User: The site I'm asking about mixes needs that pull against each other. Acidic side chains call for positive charge, a few basic ones call for the opposite, and greasy and aromatic residues between them want to be covered rather than paired. The target is a glycolipid-binding protein from Roseobacteraceae, possibly one domain of it, and the binder is a 71-residue minibinder. How does the starting design meet that mixture?
Target sequence: MTIRDPFTIWWDRLDISGTDACRISQHVAGWTLEGTAIFAAPETSCLHYRLDCAPDWTTTQATVTGWTGRLDKQLHIVRRPQGWTCNGAPVAGASGLLDVDLGFTPASNTNAIRRLDLRIRDSAETTALWLDTEDWTLKPLHQVYTRTGQNSYDYASPLHGYRATLITDDFGVVQTYPDLWQAR
Starting binder sequence: NEEILKKIEEKIEKYEKLLEEQEKVLQELAKKGDKMSEEDREEAEGIAKFMRRTIRIIKRLKEQYEEAKNQ

Computed backbone of the complex, before any changes:
């Protein structure tokens, strides 16, 4: 297997003032997405994130380090055979989940899109381990992805009444998350 | 300038409609009253969080509208 050169993406955040740069790297054990989000909501925040995944795009671990205002953030989220841990503590309700959705960045949508590997017109339901940026806890988030074109996916969080059409590049990296993130 | 304002208004209307739909789902859950399950309560909390995000998007679009209008 030929290892792919790393590549980068830079988003503007649209609902609040913010920016996010991410580098995506392939290695023999899978893939790494590593980036930094800077945003003001409610206070100035700077968060460094890393997502590691297997070659099949199942997430193996994630880290979030930095700060939101005066509060330090240090999260180490690990998938284990018996479920997930965060900072060594078991995460309730997370057994069997394969994706982490970091609520402050569109980078983690890449993992789900790549893992689901949908053909055009196909749909899949999945549940992500969602990092909720209102309380910084991990929760199951039910999601539906429908691939509507080569670079378009209808995304839904149906239990929360949310729907959007995501535009991606050919790799599956979000380019447009309507009114939330836009690639530069 | 008039085309920009129209596009912003159309977005605001889209999100206001989404917010109304979210409110209706929340109201239907609330009708269960004492019969709400733990799952129902978690769903209601989740809808409320996504409604707060929708409200933030609307607020930002209204600010953009006023900025564009004053140019």

Advisor: With two helices. On helix 1, the binder's Lys11 forms a salt bridge with the target's Asp179, Tyr15 hydrogen-bonds to the same aspartate, and Gln22 sits against Gly161. Helix 2 does more. Its Phe50 lies among the target's Trp130, Ser157, His160 and Tyr162, and its Ile57 covers Leu180 and Asp179. Around them, Lys49, Arg52 and Arg56 pair with target acids, and Arg60 rests against Asp15. Both the structures and the rankings here come from computation, not measurement, so any effect on binding is a forecast that may prove wrong.

User: Start near the end of helix 2. What does R60Q do to the baseline?

Advisor: It is predicted to be strongly damaging, so the baseline stays as it is. Arg60 lies against the target's Asp15. Glutamine is also polar but carries no charge, and the model no longer places the variant reliably, so its new contacts can't be read. A likely reason is the loss of positive charge beside an acidic residue.

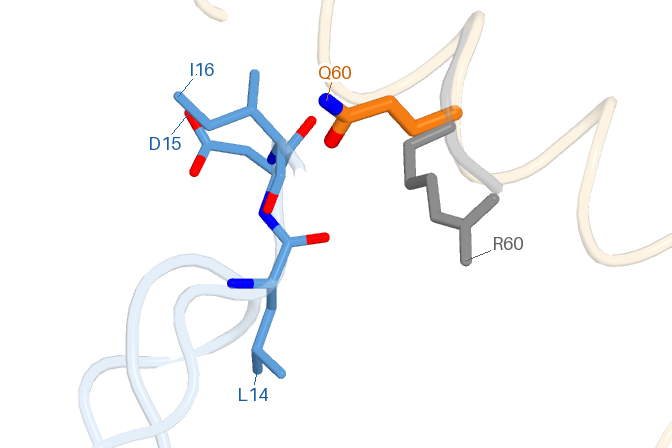
R60Q laid onto the earlier design's pose, with the old side chain gray, the new one orange, and the target's Leu14, Asp15 and Ile16 blue. Each close-up shows one of several predicted models, with close polar atoms joined by dashes; only those that persist from model to model count as bonds in the text.

User: Now a substitution that keeps the charge: R52K, in the middle of helix 2.

Advisor: This variant ranks worse, and the baseline is kept. Arg52 forms a salt bridge with the target's Glu134, and Lys52 forms one too. The contacts therefore don't explain the drop. All they show is that keeping the charge pair is not enough to keep the predicted affinity.

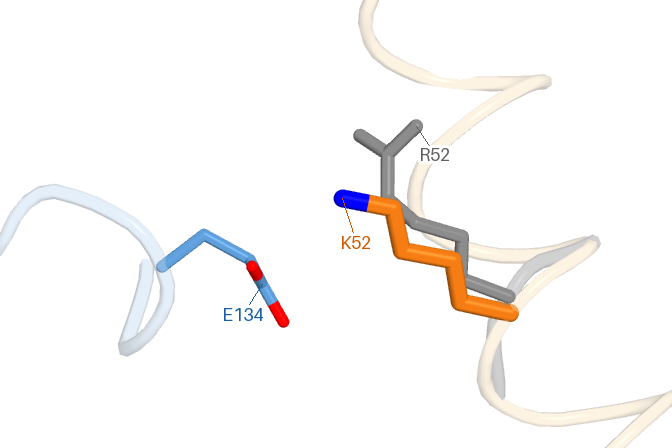
R52K beside the target's Glu134.

User: What about two substitutions together, Q22K on helix 1 and R53E on helix 2?

Advisor: Predicted affinity falls steeply, and neither substitution is carried forward. In the baseline, Gln22 touches Gly161, while Arg53 lies along Tyr162 and Leu180. The variant has no dependable placement, so both sets of contacts are in doubt. Turning a positive residue negative on a face with several acids is a plausible cost, but the pair can't show which substitution does the harm.

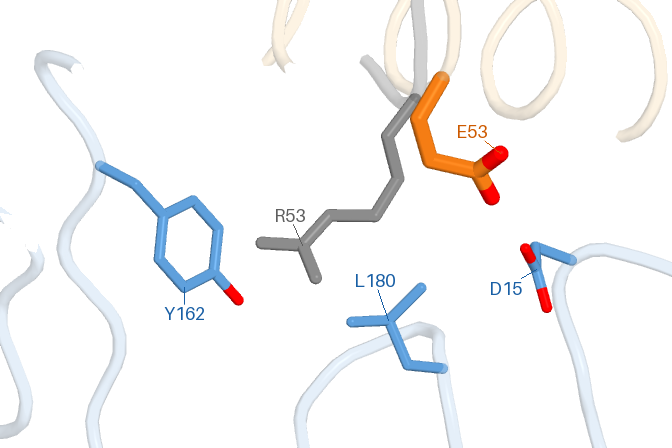
R53E laid onto the earlier design's pose, near the target's Asp15, Tyr162 and Leu180.

User: Arg56 is one turn before Arg60 on helix 2. What if it becomes glutamine, R56Q?

Advisor: It comes out behind in the prediction, and the baseline doesn't change. Arg56 has a salt bridge with the target's Asp15 and contact with Ile16, though it also sits near a like charge, Arg13. Gln56 still touches Asp15 and Ile16, and its side chain hydrogen-bonds to the backbone of Asp15. What disappears is the charge pair, which probably counts for more here than relief from Arg13.

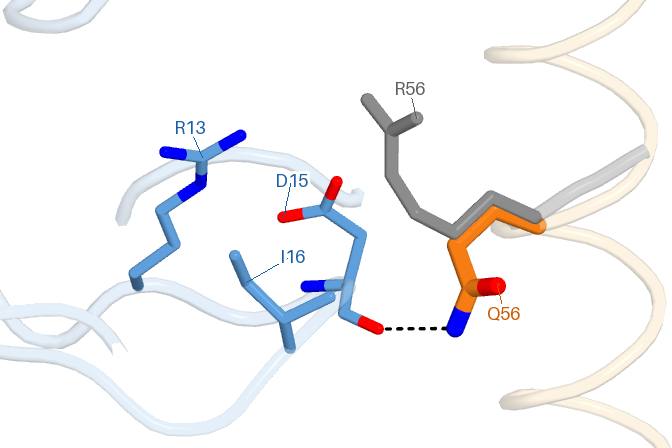
R56Q near the target's Arg13, Asp15 and Ile16.

User: Two isoleucines on helix 2 next, changed together: I47P and I57N.

Advisor: The pair is predicted to be severely damaging, and both isoleucines stay. Ile47 rests on the target's His160, and Ile57 on Asp179 and Leu180. With both changed, the model loses a trustworthy placement. Proline tends to disrupt a helix, and asparagine is a polar stand-in for a greasy side chain. Either could be responsible, and this variant doesn't separate them.

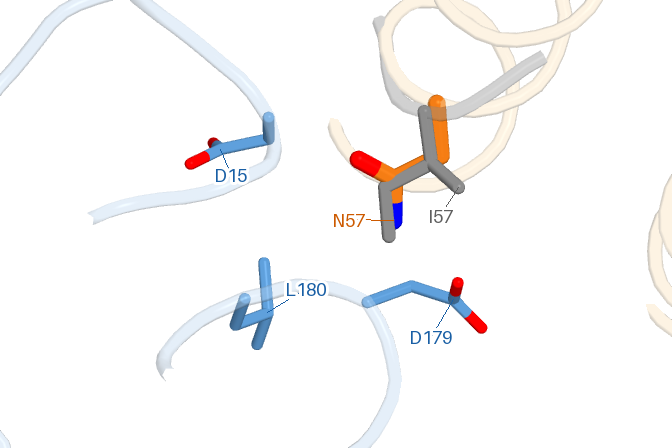
I57N laid onto the earlier design's pose, near the target's Asp15, Asp179 and Leu180.

User: Suppose position 57 stays greasy but gets larger, and its neighbor becomes aromatic: R56Y with I57F.

Advisor: The modelled interaction gets much weaker, so Arg56 and Ile57 remain in the baseline. Arg56 gives up its charge pair with the target's Asp15, and Ile57 its fit against Asp179 and Leu180. No reliable contacts replace them. Losing the positive charge is a reasonable suspect, since tyrosine can't supply it, but the effect of I57F is not isolated.

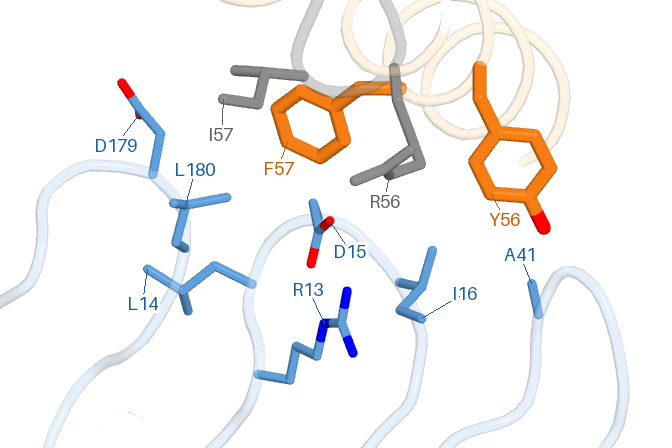
R56Y and I57F near the target's Arg13, Asp15, Ile16, Ala41, Asp179 and Leu180.

User: Another pair on helix 2: E43D, which shortens an acid, and T54F, which swaps a small polar residue for an aromatic one.

Advisor: Together they are predicted to be advantageous, and both are carried forward into a new baseline. Asp43 keeps the contact that Glu43 has with the target's Leu159. Thr54 has no steady partner, whereas Phe54 lies against Tyr162. Elsewhere, the side chain of Gln22 now hydrogen-bonds to the backbone of Leu159 and touches His160, and Ile47 reaches Leu159, while Arg53 lets go of Tyr162. The new aromatic contact is a natural explanation, but the two substitutions arrive together, so the credit can't be divided.

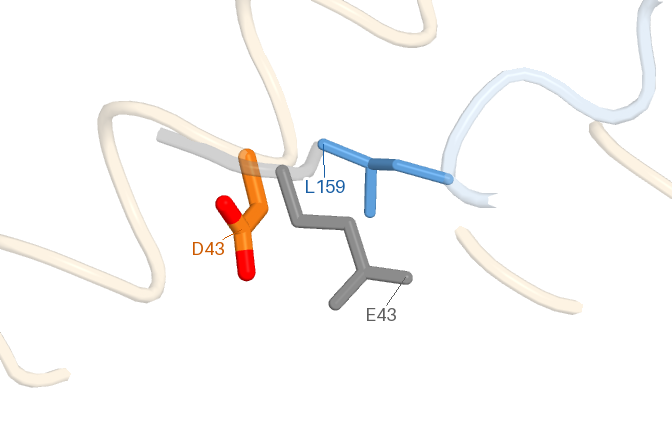
E43D beside the target's Leu159.

User: From that baseline, take Y15R on helix 1 and F54I on helix 2.

Advisor: This variant ranks far worse, and the new baseline stands. Tyr15 both touches and hydrogen-bonds to the target's Asp179, and Phe54 covers Tyr162. Once both change, no placement can be trusted. Arginine could in principle pair with Asp179, so charge alone doesn't predict this result. Losing two aromatic side chains at once may be the cost, though the share of each is unknown.

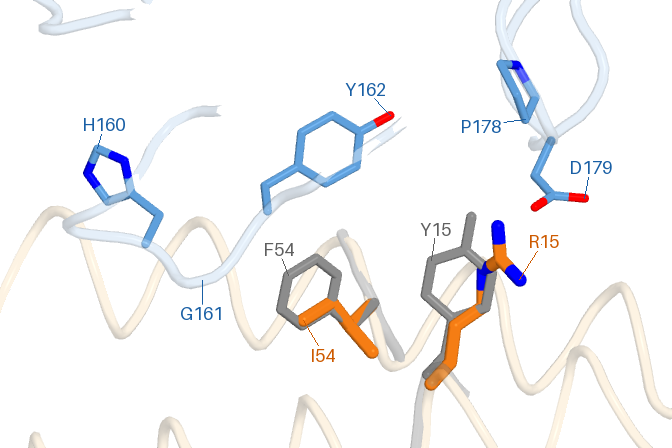
Y15R and F54I laid onto the earlier design's pose, near the target's His160, Gly161, Tyr162 and Asp179.

User: And R56Y by itself, with Ile57 left alone?

Advisor: Predicted affinity drops heavily, and Arg56 is retained. Here the contacts can be read: Tyr56 touches the target's Ile16 and Ala41, but the salt bridge with Asp15 is gone. Greasy contact seems a poor exchange for the charge pair. That agrees with the glutamine variant, which also loses the charge.

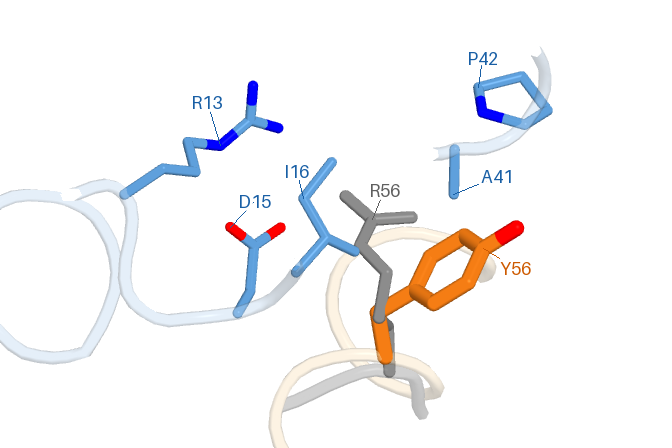
R56Y near the target's Arg13, Asp15, Ile16, Ala41 and Pro42.

User: Lys49 is also a positive residue on helix 2. What happens with K49S, which removes its charge and most of its length?

Advisor: It comes out ahead in the prediction, and Ser49 joins the baseline. Lys49 forms salt bridges with the target's Asp132 and Asp135, but it also sits close to Lys139, a like charge. Ser49 gives up those salt bridges, hydrogen-bonds to Asp132 and touches Trp130 and Glu134. Nearby, Leu18 gains Gly161, Phe50 gains Leu141, and Arg52 now lies along Glu134 as well. Relief from Lys139 and closer contact by the neighbors may together outweigh the lost charge pairs.

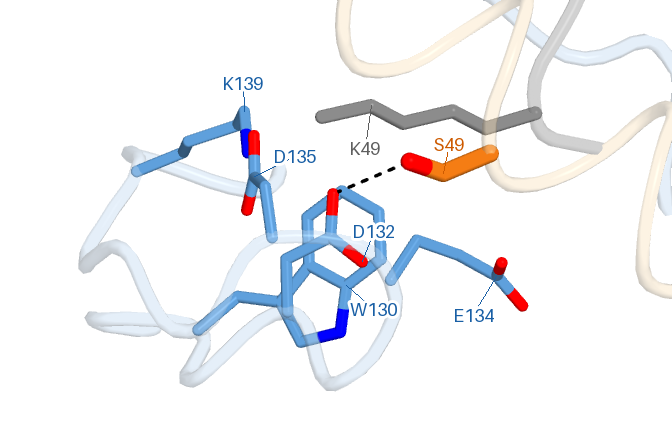
K49S near the target's Trp130, Asp132, Glu134, Asp135 and Lys139.

User: Next, E13K on helix 1 with E42D at the start of helix 2's contact region.

Advisor: The pair is predicted to be tolerated, with ranking about level, so the baseline is left as it is. Neither Glu13 nor Lys13 has a steady target contact. Glu42 only grazes the target's Lys139 and Pro140, while Asp42 sits more firmly against Lys139, and Glu45 gains a salt bridge with that same lysine. These extra contacts bring no predicted gain.

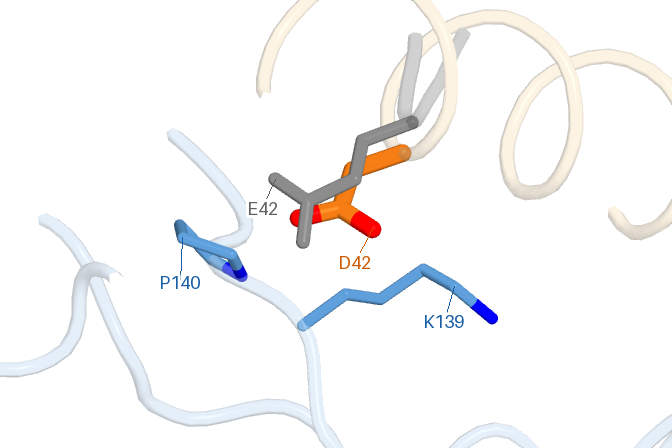
E42D near the target's Lys139 and Pro140.

User: Keep E42D, but combine it with E21H on helix 1.

Advisor: This one ranks worse, and neither substitution is adopted. Position 21 has no steady target contact before or after. Asp42 makes only slight contact with the target's Lys139, and Glu45 again gains a salt bridge there. Nothing in those contacts accounts for the decline.

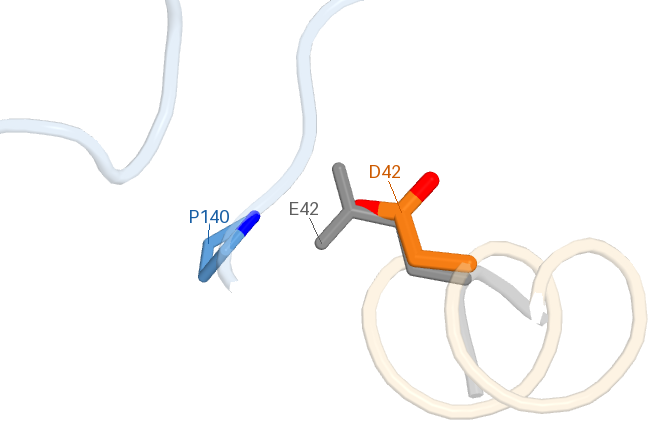
E42D near the target's Pro140.

User: Then what does E21H do alone?

Advisor: It is predicted to be damaging on its own, and Glu21 stays. So the histidine is costly even without E42D. Since neither residue steadily touches the target, the contacts leave the reason open.

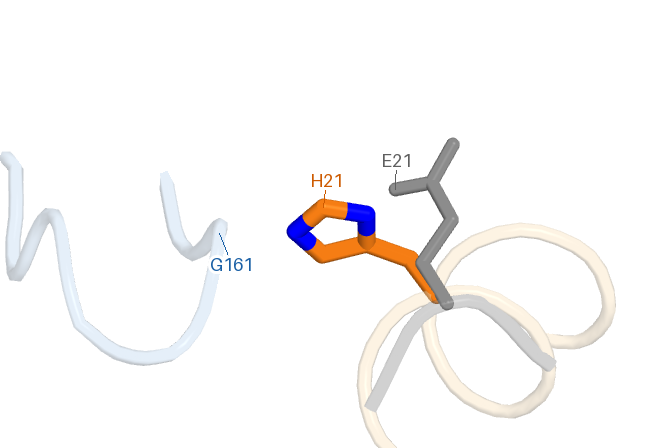
E21H near the target's Gly161.

User: Back to the region around Lys139: E42D with E45T, both on helix 2.

Advisor: Predicted affinity holds about steady, and the baseline is unchanged. Asp42 rests against the target's Lys139. Glu45 sits near a like charge, Asp135, while Thr45 hydrogen-bonds to Lys139 instead. Easing a repulsion and adding a hydrogen bond might sound helpful, but no benefit shows in the ranking.

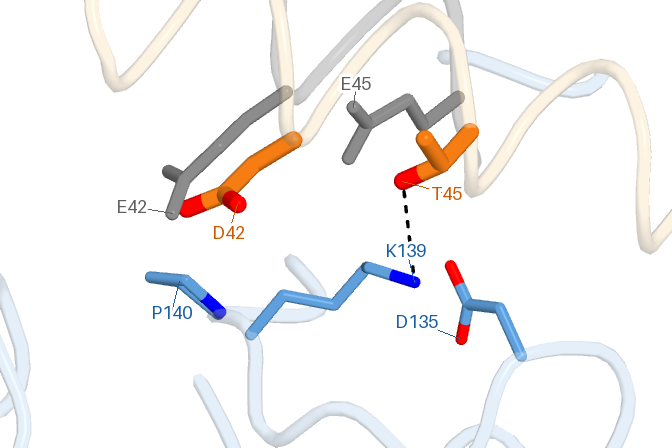
E42D and E45T near the target's Asp135, Lys139 and Pro140.

User: What about Q22S on helix 1 together with R60E on helix 2?

Advisor: The modelled interaction weakens drastically, and both original residues are kept. The side chain of Gln22 hydrogen-bonds to the backbone of the target's His160 and touches that residue, while Arg60 lies against Asp15. The variant can't be placed with confidence. Glutamate would set a negative charge near Asp15, a likely problem, and serine is shorter than glutamine, but their effects aren't separated.

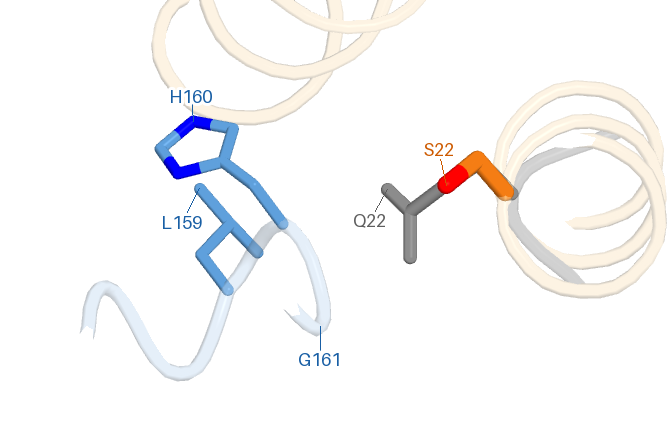
Q22S laid onto the earlier design's pose, near the target's Leu159, His160 and Gly161.

User: Finally, E42D with nothing else changed?

Advisor: It makes essentially no difference to the ranking, and the baseline keeps Glu42. Asp42 makes firmer contact with the target's Lys139, while Arg60 loses its contact with Asp15. A gain and a loss may roughly cancel, though that is only an inference.

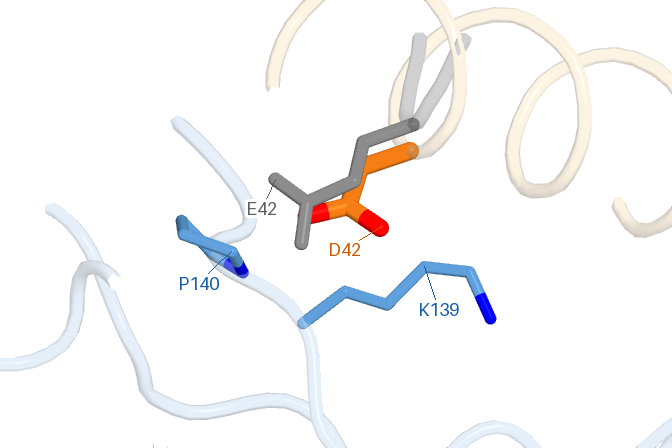
E42D near the target's Lys139 and Pro140.

User: Which design is best overall, then?

Advisor: The baseline carrying E43D, T54F and K49S, which is predicted to bind far better than the starting design.
Best design's sequence: NEEILKKIEEKIEKYEKLLEEQEKVLQELAKKGDKMSEEDREDAEGIASFMRRFIRIIKRLKEQYEEAKNQ

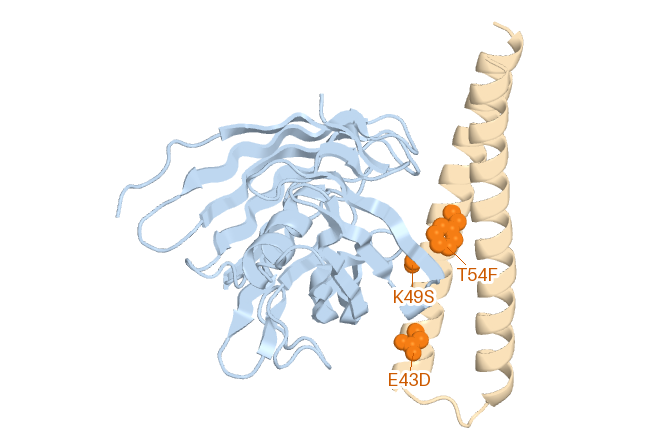
The whole complex, with the target pale blue, the binder pale orange, and the side chains that differ from the start shown as orange spheres.

User: What does this target want from a binder?

Advisor: The predictions favor a greasy and aromatic center flanked by well-placed positive charge. Phe50 anchors that center among Trp130, Leu141, His160 and Tyr162 of the target, and Phe54 extends it over Tyr162. Ile47 and Ile57 add greasy contact at Leu159 and Leu180. The harmful variants at those two positions all carry a second substitution, so the case for each isoleucine is suggestive rather than settled.

Arginine is favored at 56 and 60, close to the target's Asp15. At 56, glutamine and tyrosine each rank worse alone, and at 60 glutamine alone is strongly unfavorable. At 52, arginine is preferred even over lysine. More positive charge is not always better, though: at 49, close to Lys139, a small polar serine is favored over lysine.

On helix 1, Tyr15 and Gln22 look worth keeping for their hydrogen bonds, although both were changed only alongside other residues. Glu21 is also best left alone, for reasons the contacts don't reveal. Position 42 accepts either acid, and 45 appears lenient when changed together with it.

What to avoid, on these predictions, is removing or reversing the charge near Asp15, placing proline within helix 2, and assuming that an added contact means stronger binding.